Designing a nanobody against an actinomycete plasmid stabilization protein

Target, plasmid stabilization protein from Actinomycetes: MTYKVEIARRAAKVVTSLDKPVRRRVLAAIEALADDPRPPGCKKLAGADNAWRVRAAKDYRIVYEIHDQVLLVTVIDVGHRREIYR

Starting nanobody, numbered sequentially from its first residue: QVQLVESGGGSVQAGGSLRLSCAASGNTDSLIYMGWFRQGPGKEREGVASIFLLDGRPYYTDSVKGRFTISQDNAKNTIYLQMNSLKPEDTAMYFCAGTRTFHRGGLSPGGYEYWGRGTQVTVSS

Structure prediction before any mutation:
């Protein structure tokens, strides 16, 4: 079962600002969510109603929502692990 | 809402070149792919070239590889199709398309949400 994957404007801006090797790894992780929105190592974030995160590249996190009824993943934030929880 | 406007079509003799442009306006920051599609008389719309806007990765149908080049100018929200070594079989209405979703195989018309009105390319022998 394949999900559509969309990206919020804020997250897209971060992705385009990344160095090319990091950007490629982050994009690959985002694309993989279409096939499995709950991959090994994903975590549901406490304190948020529908927020999940996965790691991508050594120090980056992808924060996303899963909407199973409409088969949609929305990437809402991308960032370095020291910056993403502001 | 995204609007797409093509330009650069026209008539050229075989072996010639044309450059198509597609300018996007409106809520363009959410676009993930843009591409070029074409439809000849009595034929179905087919993918020609597309570009993954977040990475710049291009995709081409086999019949245009080595002859056509897709590129982007993010500052102008514009993509281009440089068409070299044109053949009569390239004659078609060319459409710009865009989508907000990550799609594998970005040359399928069914994966695109926004469409331009098209620009005619005619290649005479």

All structures and binding effects described here are computed estimates, and only experiments could confirm them.

1. What happens when N27K puts a positive charge in the first binding loop (CDR1) while L54V trims a greasy side chain in the second (CDR2)? The starting design is the first running best, and the model cannot place it on the target with confidence, so what N27 and L54 touch is unknown. The mutant is predicted to diminish binding, and the starting design stays the running best. The new K27 and V54 have no reliable placement either, so the contacts cannot explain the drop.

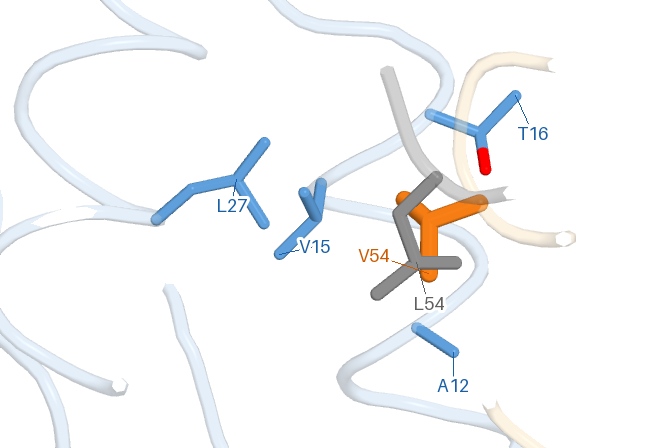
Close-up of L54V, with the old side chain in gray, the new one in orange and the target's A12, V15, T16 and L27 in blue. Only one of the repeated predictions is pictured each time, with dashes for its possible hydrogen bonds; the text counts only contacts that most of the models share.

2. Can the binder gain from swapping the character of two loop residues at once? D55F replaces an acid with a large aromatic ring in CDR2, and F102E does the reverse in the third loop, CDR3. Neither old residue has a dependable contact to lose. Computed binding goes down, and the mutant is set aside. F55 and E102 also lack a trustworthy position, so the pair's effect cannot be divided between them or traced to a contact.

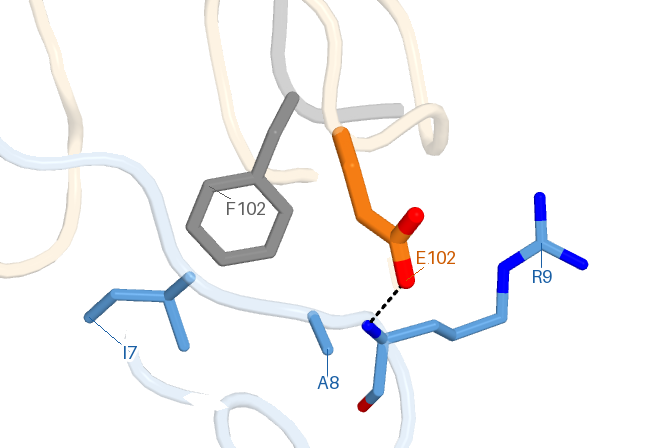
Close-up of F102E, with the old binder laid onto the new pose, near the target's I7, A8 and R9.

3. What if both mutations remove charge? D55Q keeps a polar side chain in CDR2 but drops its negative charge, while R104W trades a positive charge in CDR3 for a broad aromatic surface. The contacts of D55 and R104 are still undefined in the running best. The predicted effect is negative, so neither mutation is kept. With Q55 and W104 equally unsettled in the model, the reason stays open.

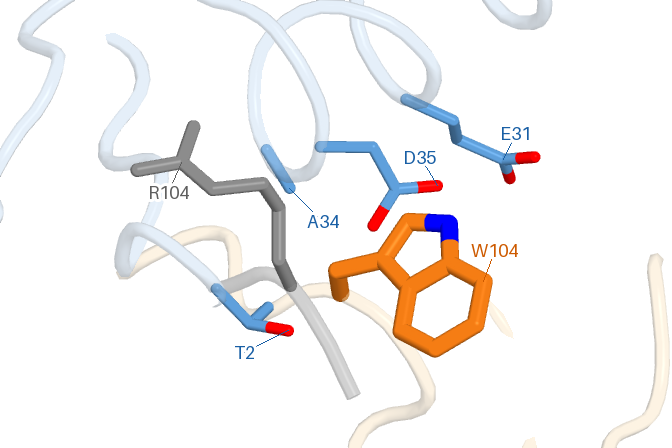
Close-up of R104W, with the old binder laid onto the new pose, near the target's T2, E31, A34 and D35.

4. Would two polar, uncharged side chains serve better than two greasy ones? L54T makes that change in CDR2 and F102Q makes it in CDR3, again starting from residues whose contacts are unknown. This mutant, too, is predicted to diminish binding, and the running best is unchanged. No reliable contacts appear for T54 or Q102. One possible reading is that these positions prefer nonpolar surface, but the model offers no contact to support it.

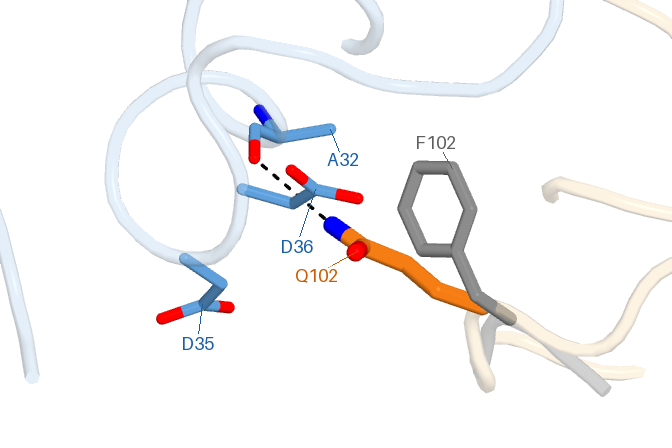
Close-up of F102Q, with the old binder laid onto the new pose, near the target's A32, D35 and D36.

5. How does CDR3 respond to a change in both backbone freedom and charge? F102P brings in proline, which restricts the chain, and R104L replaces a positive side chain with a nonpolar one. Neither F102 nor R104 has a dependable partner on the target beforehand. Computed binding goes down, and both mutations are dropped. P102 and L104 remain without a confident placement, so it is unclear which change matters, or why.

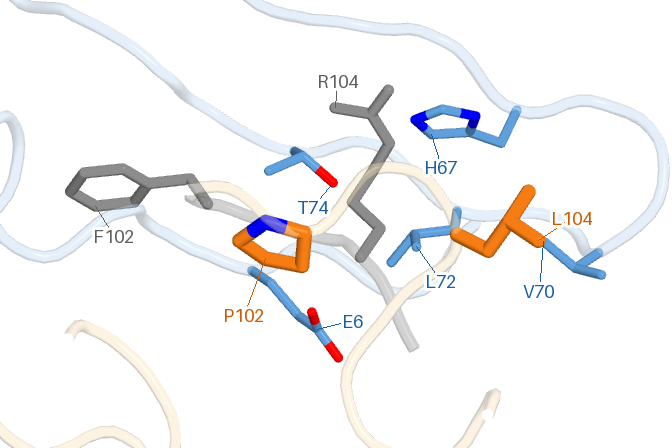
Close-up of F102P and R104L, with the old binder laid onto the new pose, near the target's E6, H67, V70, L72 and T74.

6. Are two aromatic rings needed, one in CDR2 and one in CDR3? F52N and F102S replace both with small polar side chains. As before, the model gives no firm contacts for the originals. The predicted effect is negative, and the starting design remains the running best. Losing two large nonpolar surfaces could plausibly hurt, but N52 and S102 have no settled contacts, and the mutant cannot show whether one ring matters more than the other.

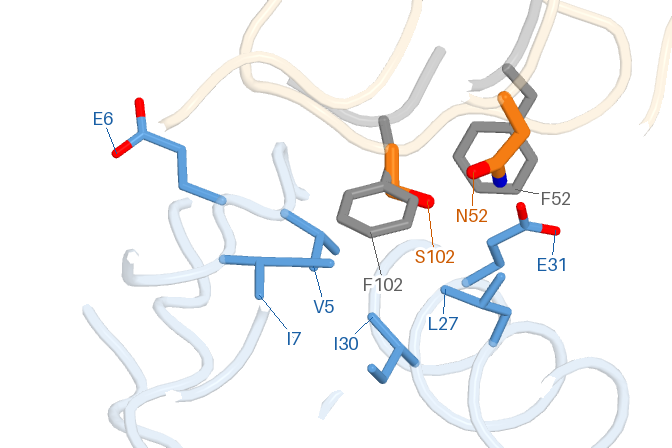
Close-up of F102S and F52N, near the target's V5, E6, I7, L27, I30 and E31.

7. What if both loops carry larger aromatic side chains instead? L54F puts a ring in CDR2, and F102W exchanges one ring for a bigger one in CDR3 that can also hydrogen-bond. The old residues still have no defined contacts. This mutant is predicted to boost binding by a wide margin and becomes the running best. The model now has a confident pose: F54 packs against the target's I7, A12, V15 and L27, while W102 covers V5, I7, L27, I30 and E31. The W102 backbone hydrogen-bonds with the backbone of V5, and its side chain hydrogen-bonds to E31. Aromatic surface probably suits this largely nonpolar patch, though the two mutations share the credit.

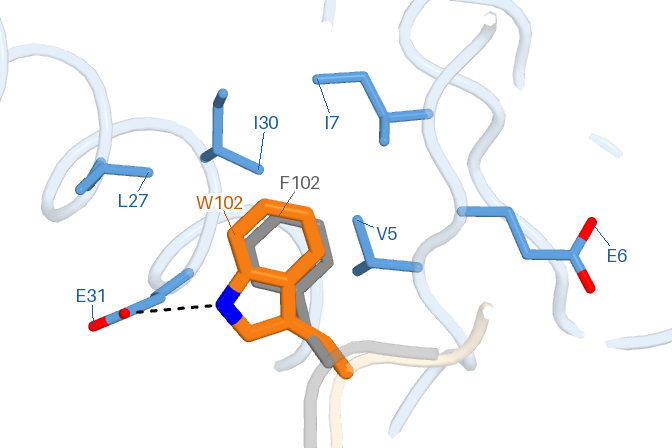
Close-up of F102W, near the target's V5, E6, I7, L27, I30 and E31.

8. If one ring is good at position 54, is a larger one better? F54W tests this alone, replacing the phenylalanine that packs on the target's I7, A12, V15 and L27. Computed binding falls sharply, and F54 stays. The model no longer finds a confident place for W54. Tryptophan is likely too bulky here, although it is aromatic and nonpolar like the residue it replaces.

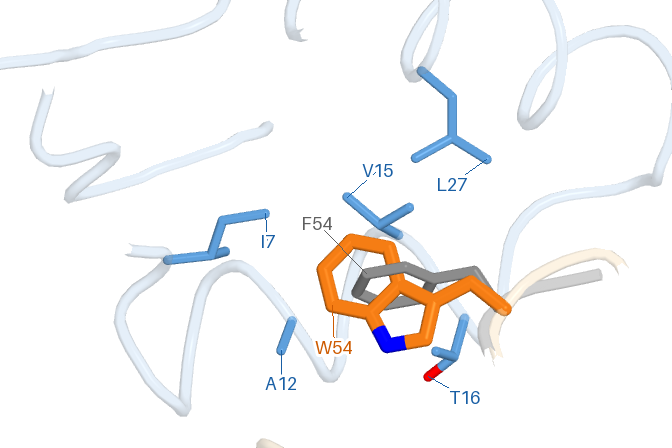
Close-up of F54W, near the target's I7, A12, V15, T16 and L27.

9. How much can be cut away in CDR2? F54A shrinks the ring to a single methyl group, and R57K exchanges one positive residue for another. Before the change, F54 packs on the target's I7, A12, V15 and L27, and R57 forms a salt bridge with the target's E31. The mutant is predicted to diminish binding severely, so both mutations are rejected. Neither A54 nor K57 keeps a dependable contact. Alanine offers far less nonpolar surface, a likely part of the loss, but the effect of R57K cannot be separated from it.

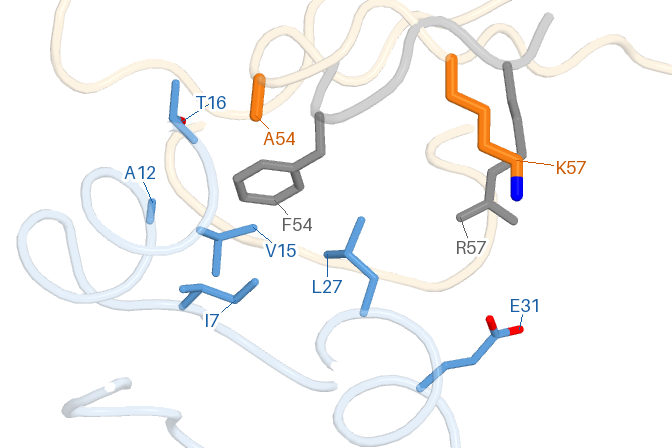
Close-up of F54A and R57K, near the target's I7, A12, V15, T16, L27 and E31.

10. Can a single extra methyl group matter? S30T adds one in CDR1, where S30 only grazes the target's I7, A8 and R9. The predicted effect is positive, and the mutant becomes the running best. T30 now packs against R9, while the binder's I32, elsewhere in CDR1, loses its packing on I7. The added nonpolar surface of threonine may outweigh that loss.

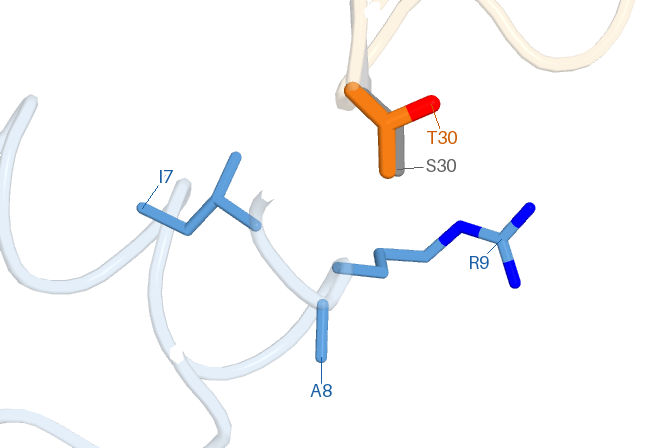
Close-up of S30T, near the target's I7, A8 and R9.

11. Does position 54 need a ring, or will any sizeable nonpolar side chain do? F54L puts back the leucine of the starting design, this time with W102 in place. The phenylalanine it removes packs on the target's I7, A12, V15 and L27. Computed binding drops by a large amount, and F54 is retained. L54 packs only on L27, and the neighboring D55 of the binder gains packing on that same residue. The likely reason is that leucine covers less of the nonpolar patch than the flat ring does.

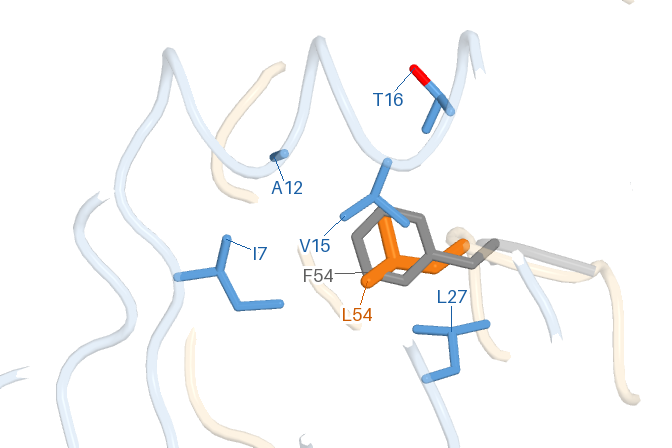
Close-up of F54L, near the target's I7, A12, V15, T16 and L27.

12. Could a bulkier residue at 54 work if its CDR3 partner becomes slimmer? F54W is combined with W102M. F54 has its usual packing on the target's I7, A12, V15 and L27; W102 packs on V5, I7, I30 and E31, with a backbone hydrogen bond to the backbone of V5 and a side-chain one to E31. The mutant is predicted to diminish binding greatly, and the running best stands. W54 and M102 both lose any confident placement. Since F54W alone has a similarly large predicted cost, this pair says little about methionine itself.

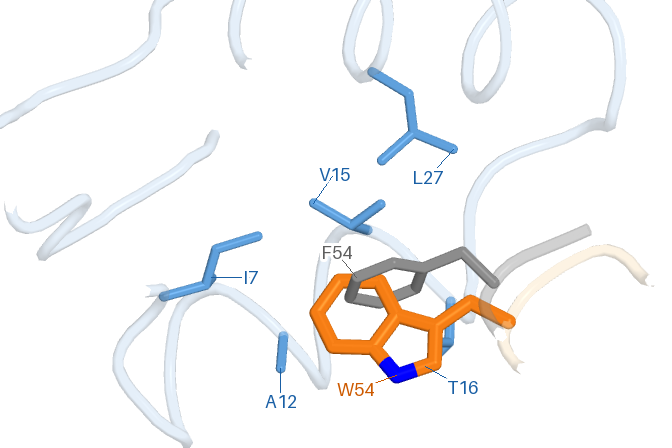
Close-up of F54W, near the target's I7, A12, V15, T16 and L27.

13. What does a nonpolar side chain do in place of an acid that faces two bases? D29L tests this in CDR1, where D29 packs on the target's R9 and forms salt bridges with R9 and K13. The mutant is predicted to boost binding, so L29 joins the running best. It still packs on R9, but the salt bridges are gone. The listed contacts do not explain why losing them should help; perhaps nonpolar packing against the long basic side chains compensates.

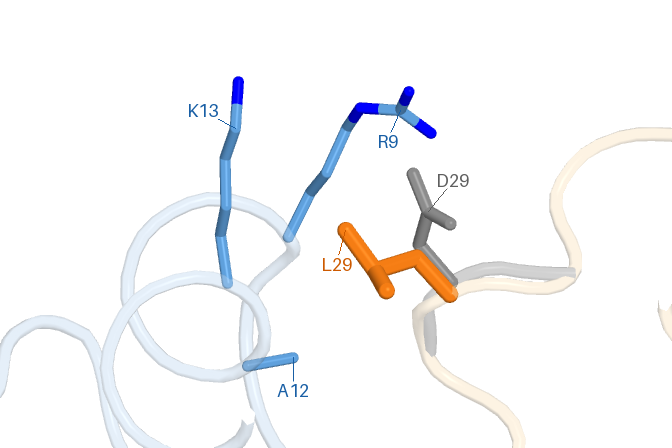
Close-up of D29L, near the target's R9, A12 and K13.

14. Can a large aromatic residue extend the CDR1 contact? N27Y replaces an asparagine that hydrogen-bonds to the target's R9. Computed binding goes down, and N27 is kept. Y27 has no lasting contact with the target, so the lost hydrogen bond is a plausible reason.

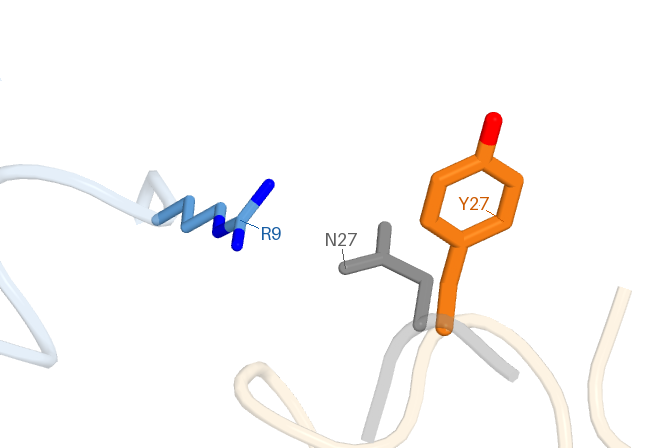
Close-up of N27Y, near the target's R9.

15. Does the exact shape of a nonpolar residue matter at position 32? I32L, in CDR1, rearranges the same number of carbon atoms, and I32 itself makes only slight contact with the target's I7. The predicted effect is strongly negative, and the mutation is discarded. L32 lightly touches V5 as well as I7, and the binder's F54 even gains packing on T16. These contacts do not account for the loss.

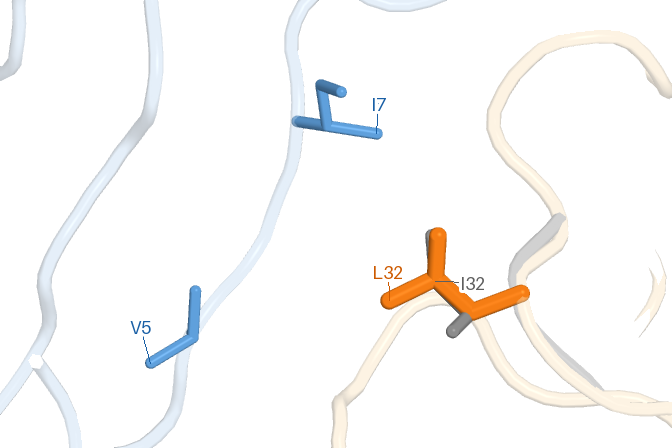
Close-up of I32L, near the target's V5 and I7.

16. Can charge be better arranged near the end of CDR3? G111E introduces an acid where glycine has no steady contact, while E113Q neutralizes an acid that sits close to the target's like-charged E6. The mutant is predicted to boost binding and becomes the running best. E111 forms a salt bridge with the target's K4, and Q113 makes no steady contact. In CDR1 and CDR2, T30 gains packing on I7 and F54 on T16. An added attraction and a removed repulsion are both sensible reasons, but their shares cannot be separated.

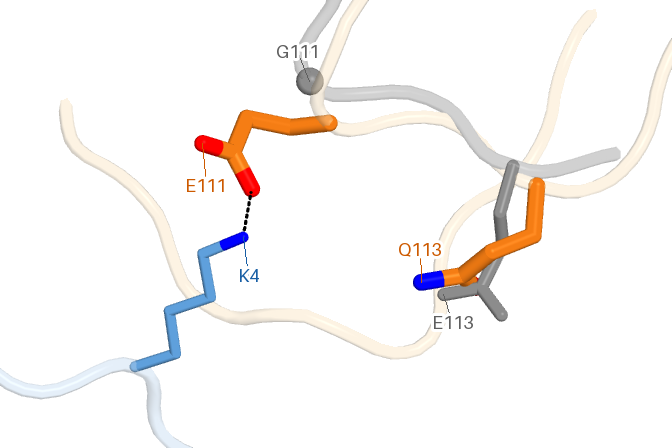
Close-up of G111E and E113Q, near the target's K4.

The overall best is this last mutant, predicted to bind far better than the starting design: QVQLVESGGGSVQAGGSLRLSCAASGNTLTLIYMGWFRQGPGKEREGVASIFLFDGRPYYTDSVKGRFTISQDNAKNTIYLQMNSLKPEDTAMYFCAGTRTWHRGGLSPGEYQYWGRGTQVTVSS

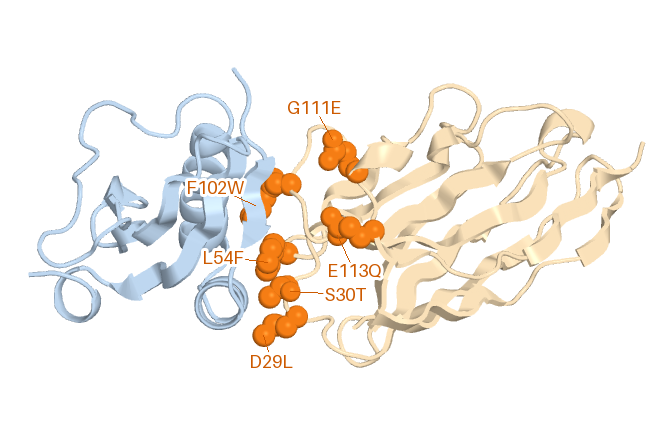
The whole final complex, with the target in pale blue, the binder in pale orange and the side chains that differ from the start as orange spheres.

What this target wants, as far as the predictions go, is a nonpolar center with well-placed charges around it. Binder position 54 is the clearest case: phenylalanine fills the patch formed by the target's I7, A12, V15, T16 and L27. With W102 present, tryptophan and leucine each fare much worse alone, and alanine does so alongside R57K. Position 102 appears to favor tryptophan, which meets V5, L27, I30 and E31, but it was never tested apart from other mutations.

In CDR1, the predictions favor threonine at 30 and leucine at 29, beside the target's R9, and they favor keeping N27 and I32. The preference for I32 is strong but unexplained.

Around the center, charges should oppose those on the target. In the final model, the binder's R57 pairs with E31, R104 with D35 and E111 with K4. Keeping both arginines is reasonable, though their replacements were tried only in pairs. An acid near the target's E6 is best avoided, with the caution that E113Q came together with G111E.